Researcher: The target is a bacterial DUF3598 domain-containing protein: MVLFWKISGSQALLTMQKNFSDVMPVLARHNGEWTGEYIYFSSQGEILDRHKSHLICRITDEEKYPYYQQNTYTWNDGRTEQFELYATYKQARIWFDTERIQGSCWEIDSKTLMLNWTRQDIPKSYFYEMIQINEASDTRSRVWHWFENDVLIKRVCISETKIIT

The starting design is an 84-residue minibinder: SEGEKKALRKEIKALLREAIPLAEEYMRLAKENGVHEEGNRVEAVKEAYKVFKEALKDEDYDQDDLKLFKEMRKLLIKYIKKFQ

Structure prediction before any mutation:
Amino acid sequence: MVLFWKISGSQALLTMQKNFSDVMPVLARHNGEWTGEYIYFSSQGEILDRHKSHLICRITDEEKYPYYQQNTYTWNDGRTEQFELYATYKQARIWFDTERIQGSCWEIDSKTLMLNWTRQDIPKSYFYEMIQINEASDTRSRVWHWFENDVLIKRVCISETKIIT
Amino acid sequence: SEGEKKALRKEIKALLREAIPLAEEYMRLAKENGVHEEGNRVEAVKEAYKVFKEALKDEDYDQDDLKLFKEMRKLLIKYIKKFQ
């Protein structure tokens, strides 16, 4: 007869040995650098804006923030913007809680991430984002549904390719 | 043999008495640094803490138990260092 603590101890050890890539394996496939383009559409399908993107997505070696992301946007006229995100982990989700963005990301299936988030600088805003990554983990497609005051005002279509070094 | 069992018991009990404060230290650091209580590793360490305390009440151990507790201690030390 195996004592209770022997069974619990073996299970605890197995969980203690997991790194974050084992806990969120679909998210982990996004680790690396991505280059691509954002295209902003009105609800009527008209192009409102577009820019290039360079994203750094990193599964970290830190206990508090297992996920880090840096976004650099570049417009054709040379204007740039840059943002950073650190995320915590809770209940099968990573969580963003920054001055600019609050929300979470979770895994849907072996190809798909889903996100729900808000912009703190845009009153009554909320966003839904779906990300799909191919089998080789070197291309991905992202779409935002952008709502303000409970009305869809924009969709953002994003295509990205992983920078291979 | 009785000598081998006695030596193993002594070694495991010393290891458990060391591991308990390590688990407490990890849990304190996790709370202090804002790691979510429901985080995967935090829950595993809470369970390990319970295991150490229950195992300490026992007298009969085997070599697999020693391996288990040595590995758990090693991981606790590793993860505590990641807060530094």
């Amino acid at each position: 007869m195996v004592l209770f603590w022997k069974i619990s101890g073996s299970q605890a050890l197995l969980t203690m040995q997991k790194n974050f890539s084992d806990v969120m394996p679909v998210l982990a496939r996004h680790n690396g650098e991505w280059t691509g383009e954002y295209i902003y559409f009105s609800s009527q399908g008209e192009i409102l804006d577009r820019h290039k993107s360079h994203l750094i997505c990193r599964i970290t070696d830190e206990e508090k923030y297992p996920y880090y992301q840096q976004n650099t946007y570049t417009w054709n006229d040379g204007r740039t913007e840059q943002f950073e995100l650190y995320a915590t982990y809770k209940q099968a989700r990573i969580w963003f809680d920054t001055e600019r963005i609050q929300g979470s990301c979770w895994e849907i299936d072996s190809k798909t991430l889903m996100l729900n988030w808000t912009r703190q600088d845009i009153p009554k805003s909320y966003f839904y984002e779906m990300i799909q990554i191919n089998e080789a983990s070197d291309t991905r497609s992202r779409v935002w549904h952008w709502f303000e005051n409970d009305v869809l005002i924009k969709r953002v279509c994003i295509s990205e390719t992983k920078i291979i070094t | 043999s009785e000598g081998e069992k006695k030596a193993l018991r002594k070694e495991i009990k010393a290891l458990l008495r060391e591991a308990i404060p390590l688990a407490e230290e990890y849990m304190r650091l996790a709370k202090e640094n804002g790691v979510h209580e429901e985080g995967n590793r935090v829950e595993a360490v809470k369970e390990a803490y319970k295991v150490f305390k229950e195992a300490l009440k026992d007298e009969d151990y085997d070599q697999d138990d020693l391996k288990l507790f040595k590995e758990m201690r090693k991981l606790l030390i590793k993860y505590i260092k990641k807060f530094q």

Where do they meet?

Modeller: The binder's second and third helices lie against a helical stretch of the target that includes Trp5, Leu13 and Met16. Other binder residues reach the target's Glu63 loop and the strand around Tyr89. All structures and effects here come from prediction, not measurement. Each mutant is compared with the parent sequence, meaning the best binder so far.

Researcher: Does Glu71 to Gln, in the binder's third helix, tighten binding?

Modeller: No, it is predicted to bind just as tightly. Both side chains rest on the target's Leu13, so the charge seems unnecessary there.

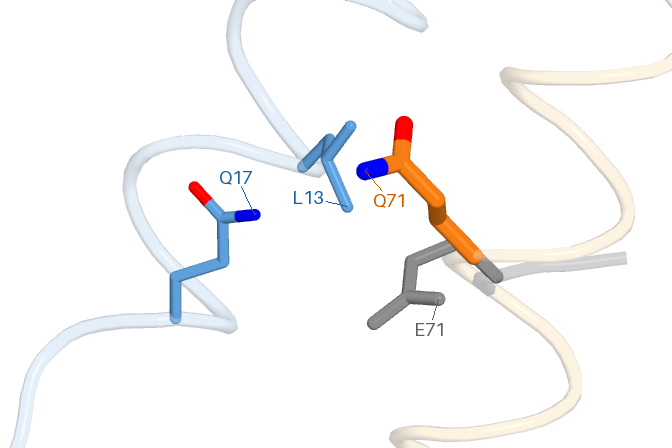
Glu71 to Gln beside Leu13 and Gln17, with the old side chain gray, the new one orange and target residues blue. Throughout, dashed lines are the polar contacts of just the one model drawn; a bond that most other predictions lack is treated as absent in the text.

Researcher: Glu54 to Lys, in the second helix: gain, loss or wash?

Modeller: A predicted wash. Either residue lies against the target's Trp5, probably through its aliphatic stem, which survives the charge reversal.

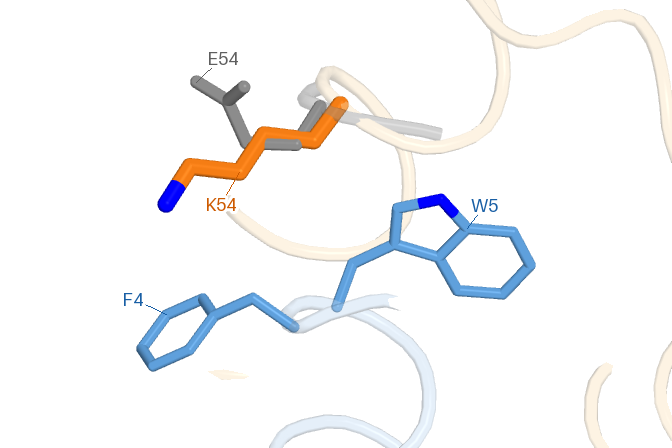
Glu54 to Lys, with the target's Phe4 and Trp5.

Researcher: Is Leu68 to Tyr, in the third helix, harmful or helpful?

Modeller: Neither, by the prediction. Leucine touches the target's Gly9 and Leu13. The larger tyrosine keeps only Leu13, while the binder's Val45 gains contact with the target's Met16.

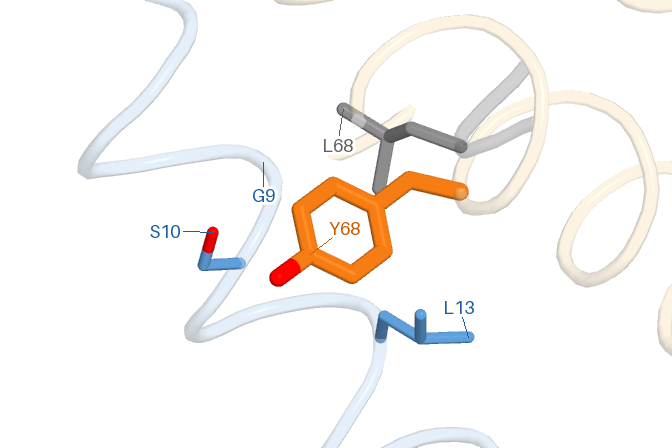
Leu68 to Tyr, with the target's Gly9, Ser10 and Leu13.

Researcher: Is Ala55 to Gln, in the second helix, likely to hurt?

Modeller: No, the modelled interaction stays about the same. Glutamine meets the target's Trp5 as alanine does, and contacts shift elsewhere without net benefit.

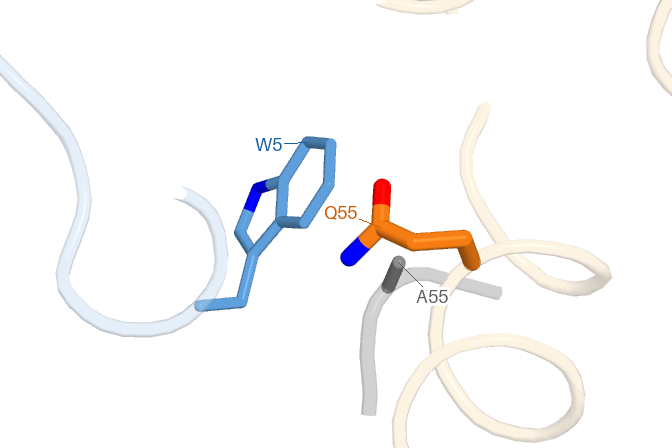
Ala55 to Gln, with the target's Trp5.

Researcher: Would Tyr26 to Val, in the first helix, bind better or worse?

Modeller: About the same, as computed. Valine cannot make tyrosine's hydrogen bond to the target's Glu63 and has no steady partner, so that bond looks dispensable.

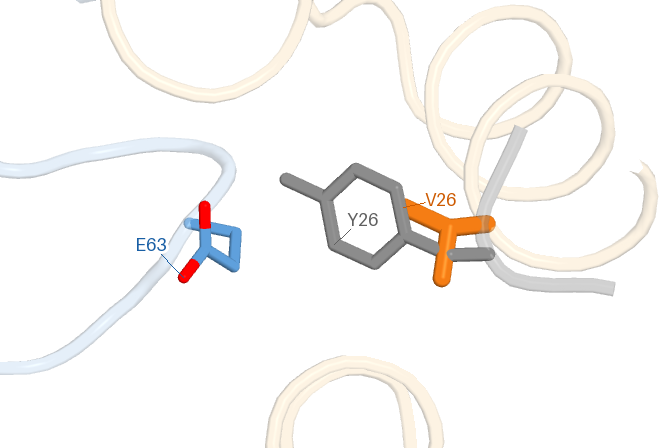
Tyr26 to Val, with the target's Glu63.

Researcher: Might Asp58 to Val, in the loop after the second helix, bind more poorly?

Modeller: No, similar binding is expected. Aspartate hydrogen-bonds to the target's Trp5, whereas valine only grazes Val2 and Trp5. Other packing around that tryptophan may suffice.

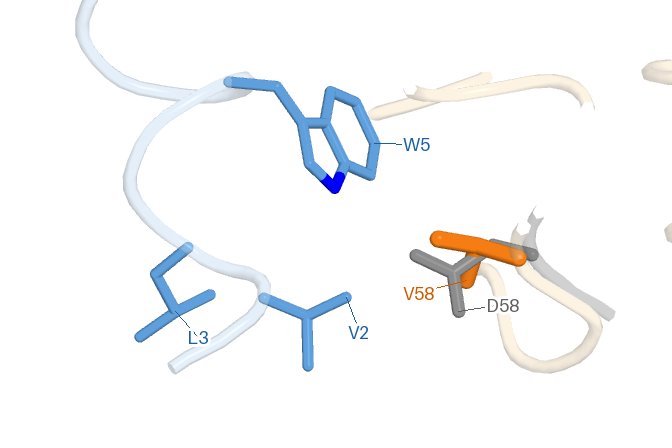
Asp58 to Val, with the target's Val2, Leu3 and Trp5.

Researcher: Does the Glu47 to Ser mutant bind more tightly?

Modeller: No, predicted affinity is about level. From the second helix, glutamate hydrogen-bonds to the target's Ser8 and lies against Ser8 and Ala12. The shorter serine hardly reaches either, at no evident cost.

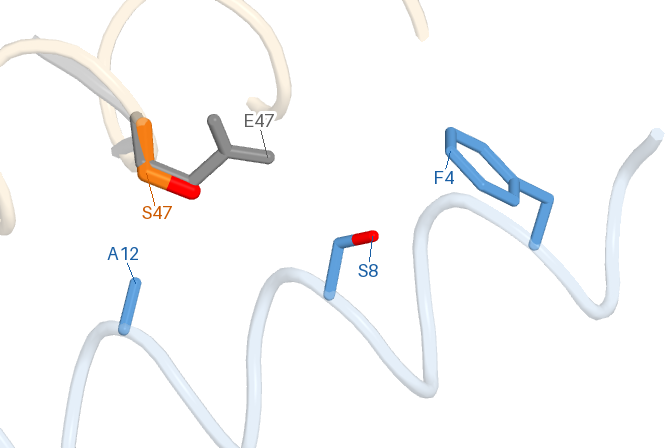
Glu47 to Ser, with the target's Phe4, Ser8 and Ala12.

Researcher: Arg41 to Thr, in the same helix: gain or loss?

Modeller: A computed wash. Arginine forms a salt bridge with the target's Glu63 and a hydrogen bond to its Lys18 backbone. Threonine merely brushes Glu63, and the contacts don't explain why so little changes.

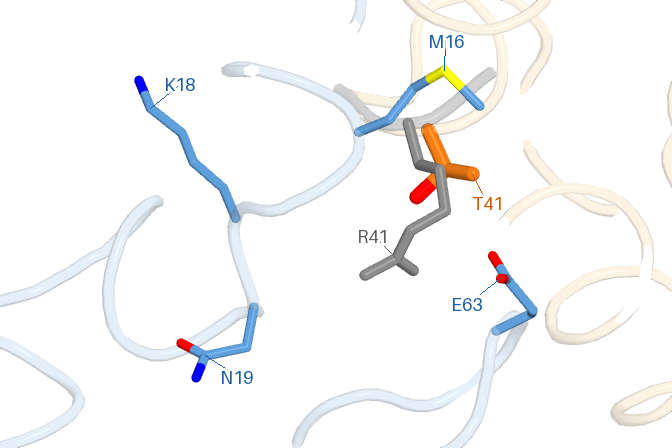
Arg41 to Thr, with the target's Met16, Lys18, Asn19 and Glu63.

Researcher: Is Asp65 to Val, in the third helix, harmful or helpful?

Modeller: Apparently neither, in the model. The salt bridge to the target's Lys6 goes, but valine keeps contact with Trp5 and leans on Lys6.

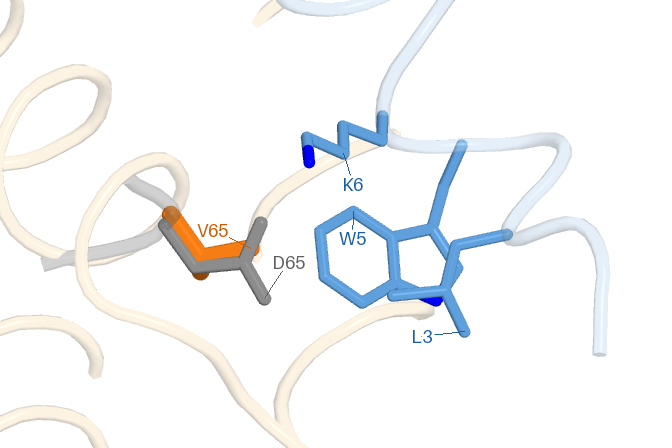
Asp65 to Val, with the target's Leu3, Trp5 and Lys6.

Researcher: Is Leu76 to Glu, also in the third helix, likely to hurt?

Modeller: Yes, it is predicted to hurt badly. Leucine sits against the target's Met16, and the mutant yields no reliable complex from which to read new contacts. A charge is plausibly costly in this nonpolar spot, and it might also disturb the binder's own fold.

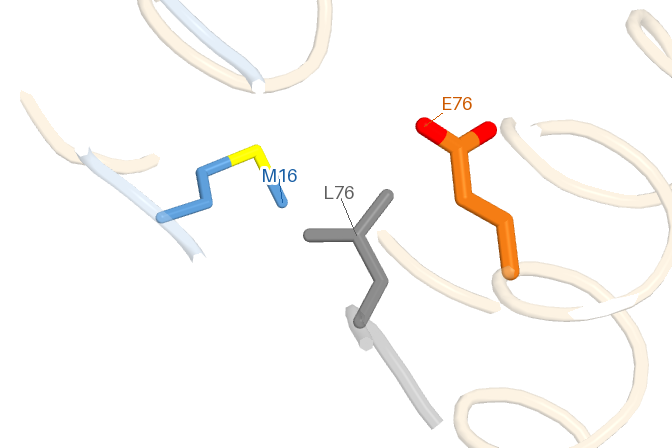
Leu76 to Glu, overlaid on the earlier design's pose, with the target's Met16.

Researcher: Would Lys82 to Glu, near the end of that helix, bind better or worse than the parent sequence?

Modeller: Neither, as modelled. It gives up a salt bridge with the target's Asp61 and puts a negative charge near Glu63. Water may screen the repulsion so close to the binder's terminus.

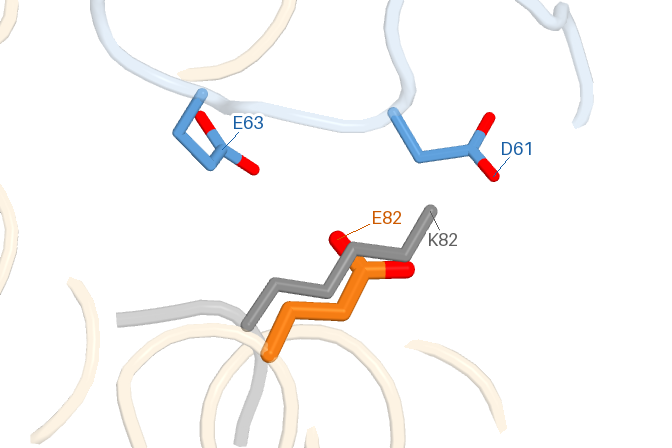
Lys82 to Glu, with the target's Asp61 and Glu63.

Researcher: Might Val45 to Arg, in the second helix, weaken binding?

Modeller: No, binding is expected to be similar. Valine scarcely meets the target's Met16, while arginine lies against it and forms a salt bridge with Glu63. The binder's Arg41 loses some contacts, perhaps offsetting these.

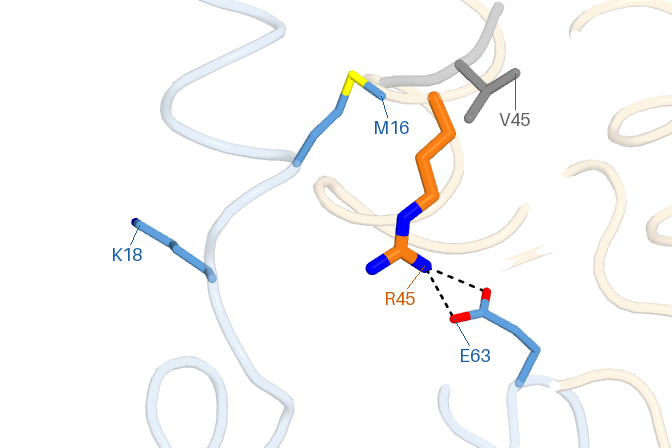
Val45 to Arg, with the target's Met16, Lys18 and Glu63.

Researcher: Back in the third helix, does Asp65 to Lys bind more tightly?

Modeller: No, about as tightly in the prediction. Lysine holds neither of aspartate's target partners, Trp5 and Lys6. Together with the valine mutant, this suggests the position contributes little.

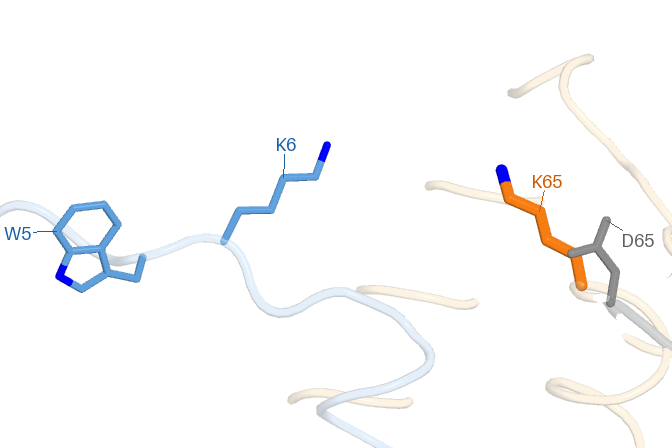
Asp65 to Lys, with the target's Trp5 and Lys6.

Researcher: Ala48 to Ser, in the second helix: gain, loss or wash?

Modeller: A predicted wash. Both small side chains only skim the target's Ala12 and Met16, so the added hydroxyl seems to matter little.

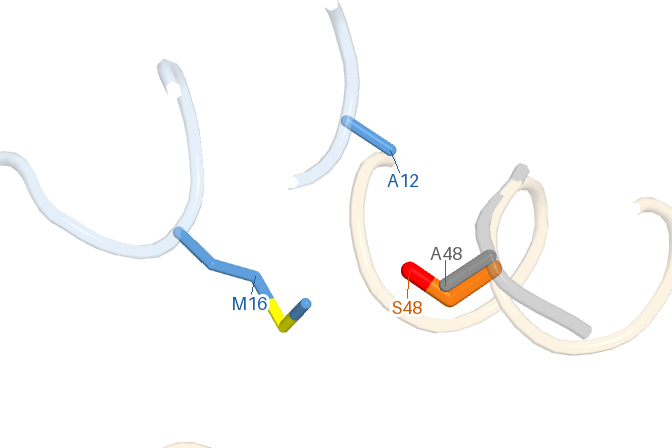
Ala48 to Ser, with the target's Ala12 and Met16.

Researcher: Is Asn40 to Trp, early in that helix, harmful or helpful?

Modeller: Helpful, with a large predicted gain. Asparagine only brushes the target's Thr15, Lys18, Val23 and Tyr89. Tryptophan nestles against Asn19, Phe20, Val23 and Tyr89 and hydrogen-bonds to the Lys18 backbone. Its broad ring probably covers a largely hydrophobic patch that asparagine is too small to fill, and this outweighs any cost from contacts lost elsewhere, including that of the binder's Phe83 with the target's Glu63. This mutant becomes the parent sequence.

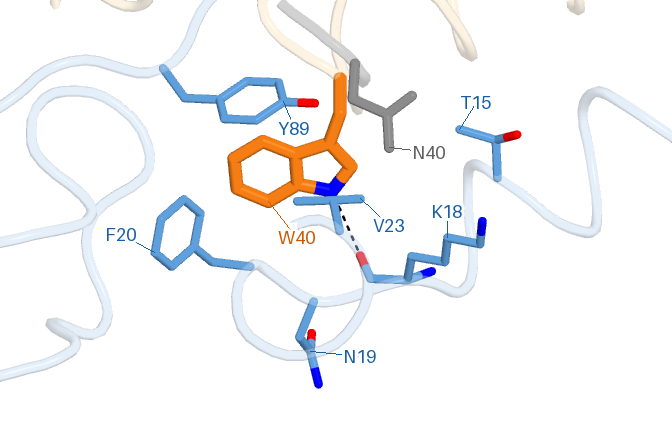
Asn40 to Trp, with the target's Thr15, Lys18, Asn19, Phe20, Val23 and Tyr89.

Researcher: Is Val51 to Phe, further along that helix, likely to hurt?

Modeller: No, the computed interaction is much the same. Valine covers the target's Trp5, Ser8 and Gly9. Phenylalanine keeps Trp5 and Gly9, so its bulk reaches no new partner.

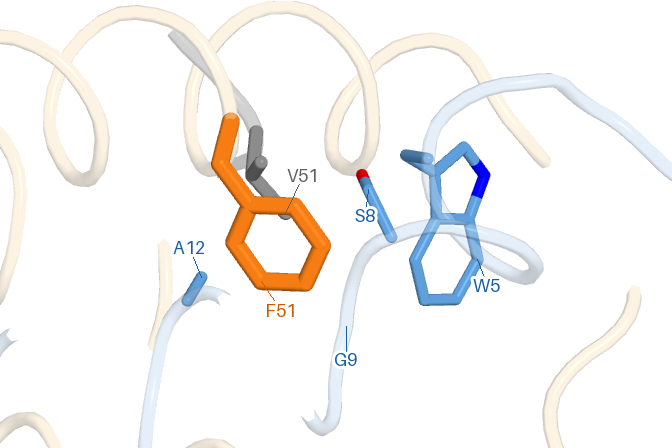
Val51 to Phe, with the target's Trp5, Ser8, Gly9 and Ala12.

Researcher: Would Phe69 to Met, in the third helix, bind better or worse?

Modeller: About the same is predicted. Both press against the target's Trp5, which suggests that a nonpolar side chain serves without being aromatic.

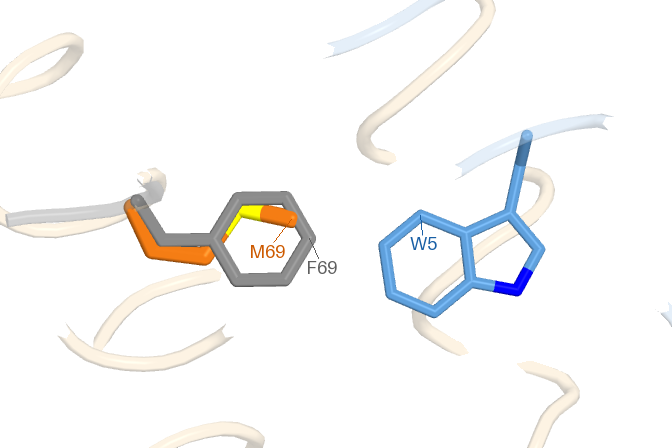
Phe69 to Met, with the target's Trp5.

Researcher: Might Phe83 to Tyr, at the end of that helix, bind more poorly?

Modeller: No, it is predicted to bind better. In the parent sequence, phenylalanine hardly touches the target's Glu63. Tyrosine hydrogen-bonds to it, presumably through the added hydroxyl, and the binder's Trp40 gains contact with the target's Glu63 and Pro66. Either effect could contribute, and the replacement is kept.

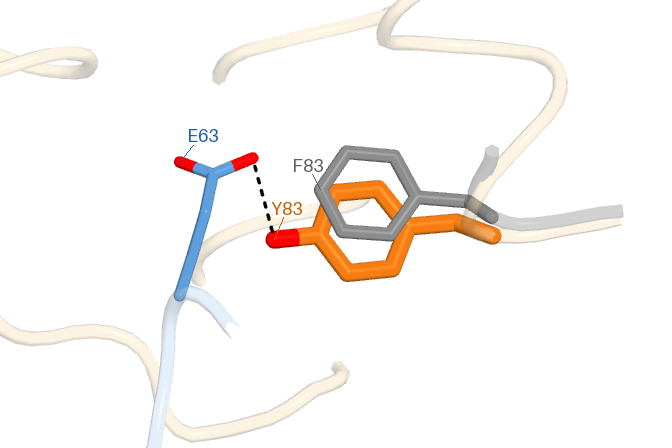
Phe83 to Tyr, with the target's Glu63.

Researcher: Which design is best overall?

Modeller: The one carrying Asn40 to Trp and Phe83 to Tyr. Its interface is modelled confidently, and its predicted binding is far better than the starting design's: SEGEKKALRKEIKALLREAIPLAEEYMRLAKENGVHEEGWRVEAVKEAYKVFKEALKDEDYDQDDLKLFKEMRKLLIKYIKKYQ

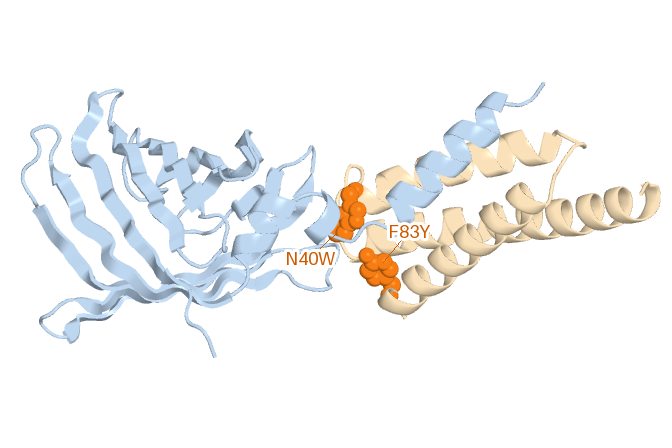
The final complex, with the target pale blue, the binder pale orange and the side chains that differ from the start as orange spheres.

Researcher: What does this target want from a binder?

Modeller: The predictions favor tryptophan at binder position 40, lying against the target's Phe20, Val23 and Tyr89 and bonding to the Lys18 backbone. At 83 they favor tyrosine, which can donate a hydrogen bond to the target's Glu63. Both replacements put a suitable group where the parent sequence barely makes contact.

They also favor keeping leucine at 76, against the target's Met16, and avoiding glutamate there, the only alternative tried. The binder's Met72 and Leu75 share that nonpolar surface but are untested.

The binder positions varied around the target's Trp5 and Leu13 are tolerant, and extra bulk at 51, 55 or 68 brings no predicted gain. The salt bridges from binder positions 41, 65 and 82 each appear expendable alone, and adding one at 45 brings no benefit. The predictions therefore favor filling the patch by the target's Phe20, pairing a hydroxyl with its Glu63 and preserving the nonpolar contact with its Met16.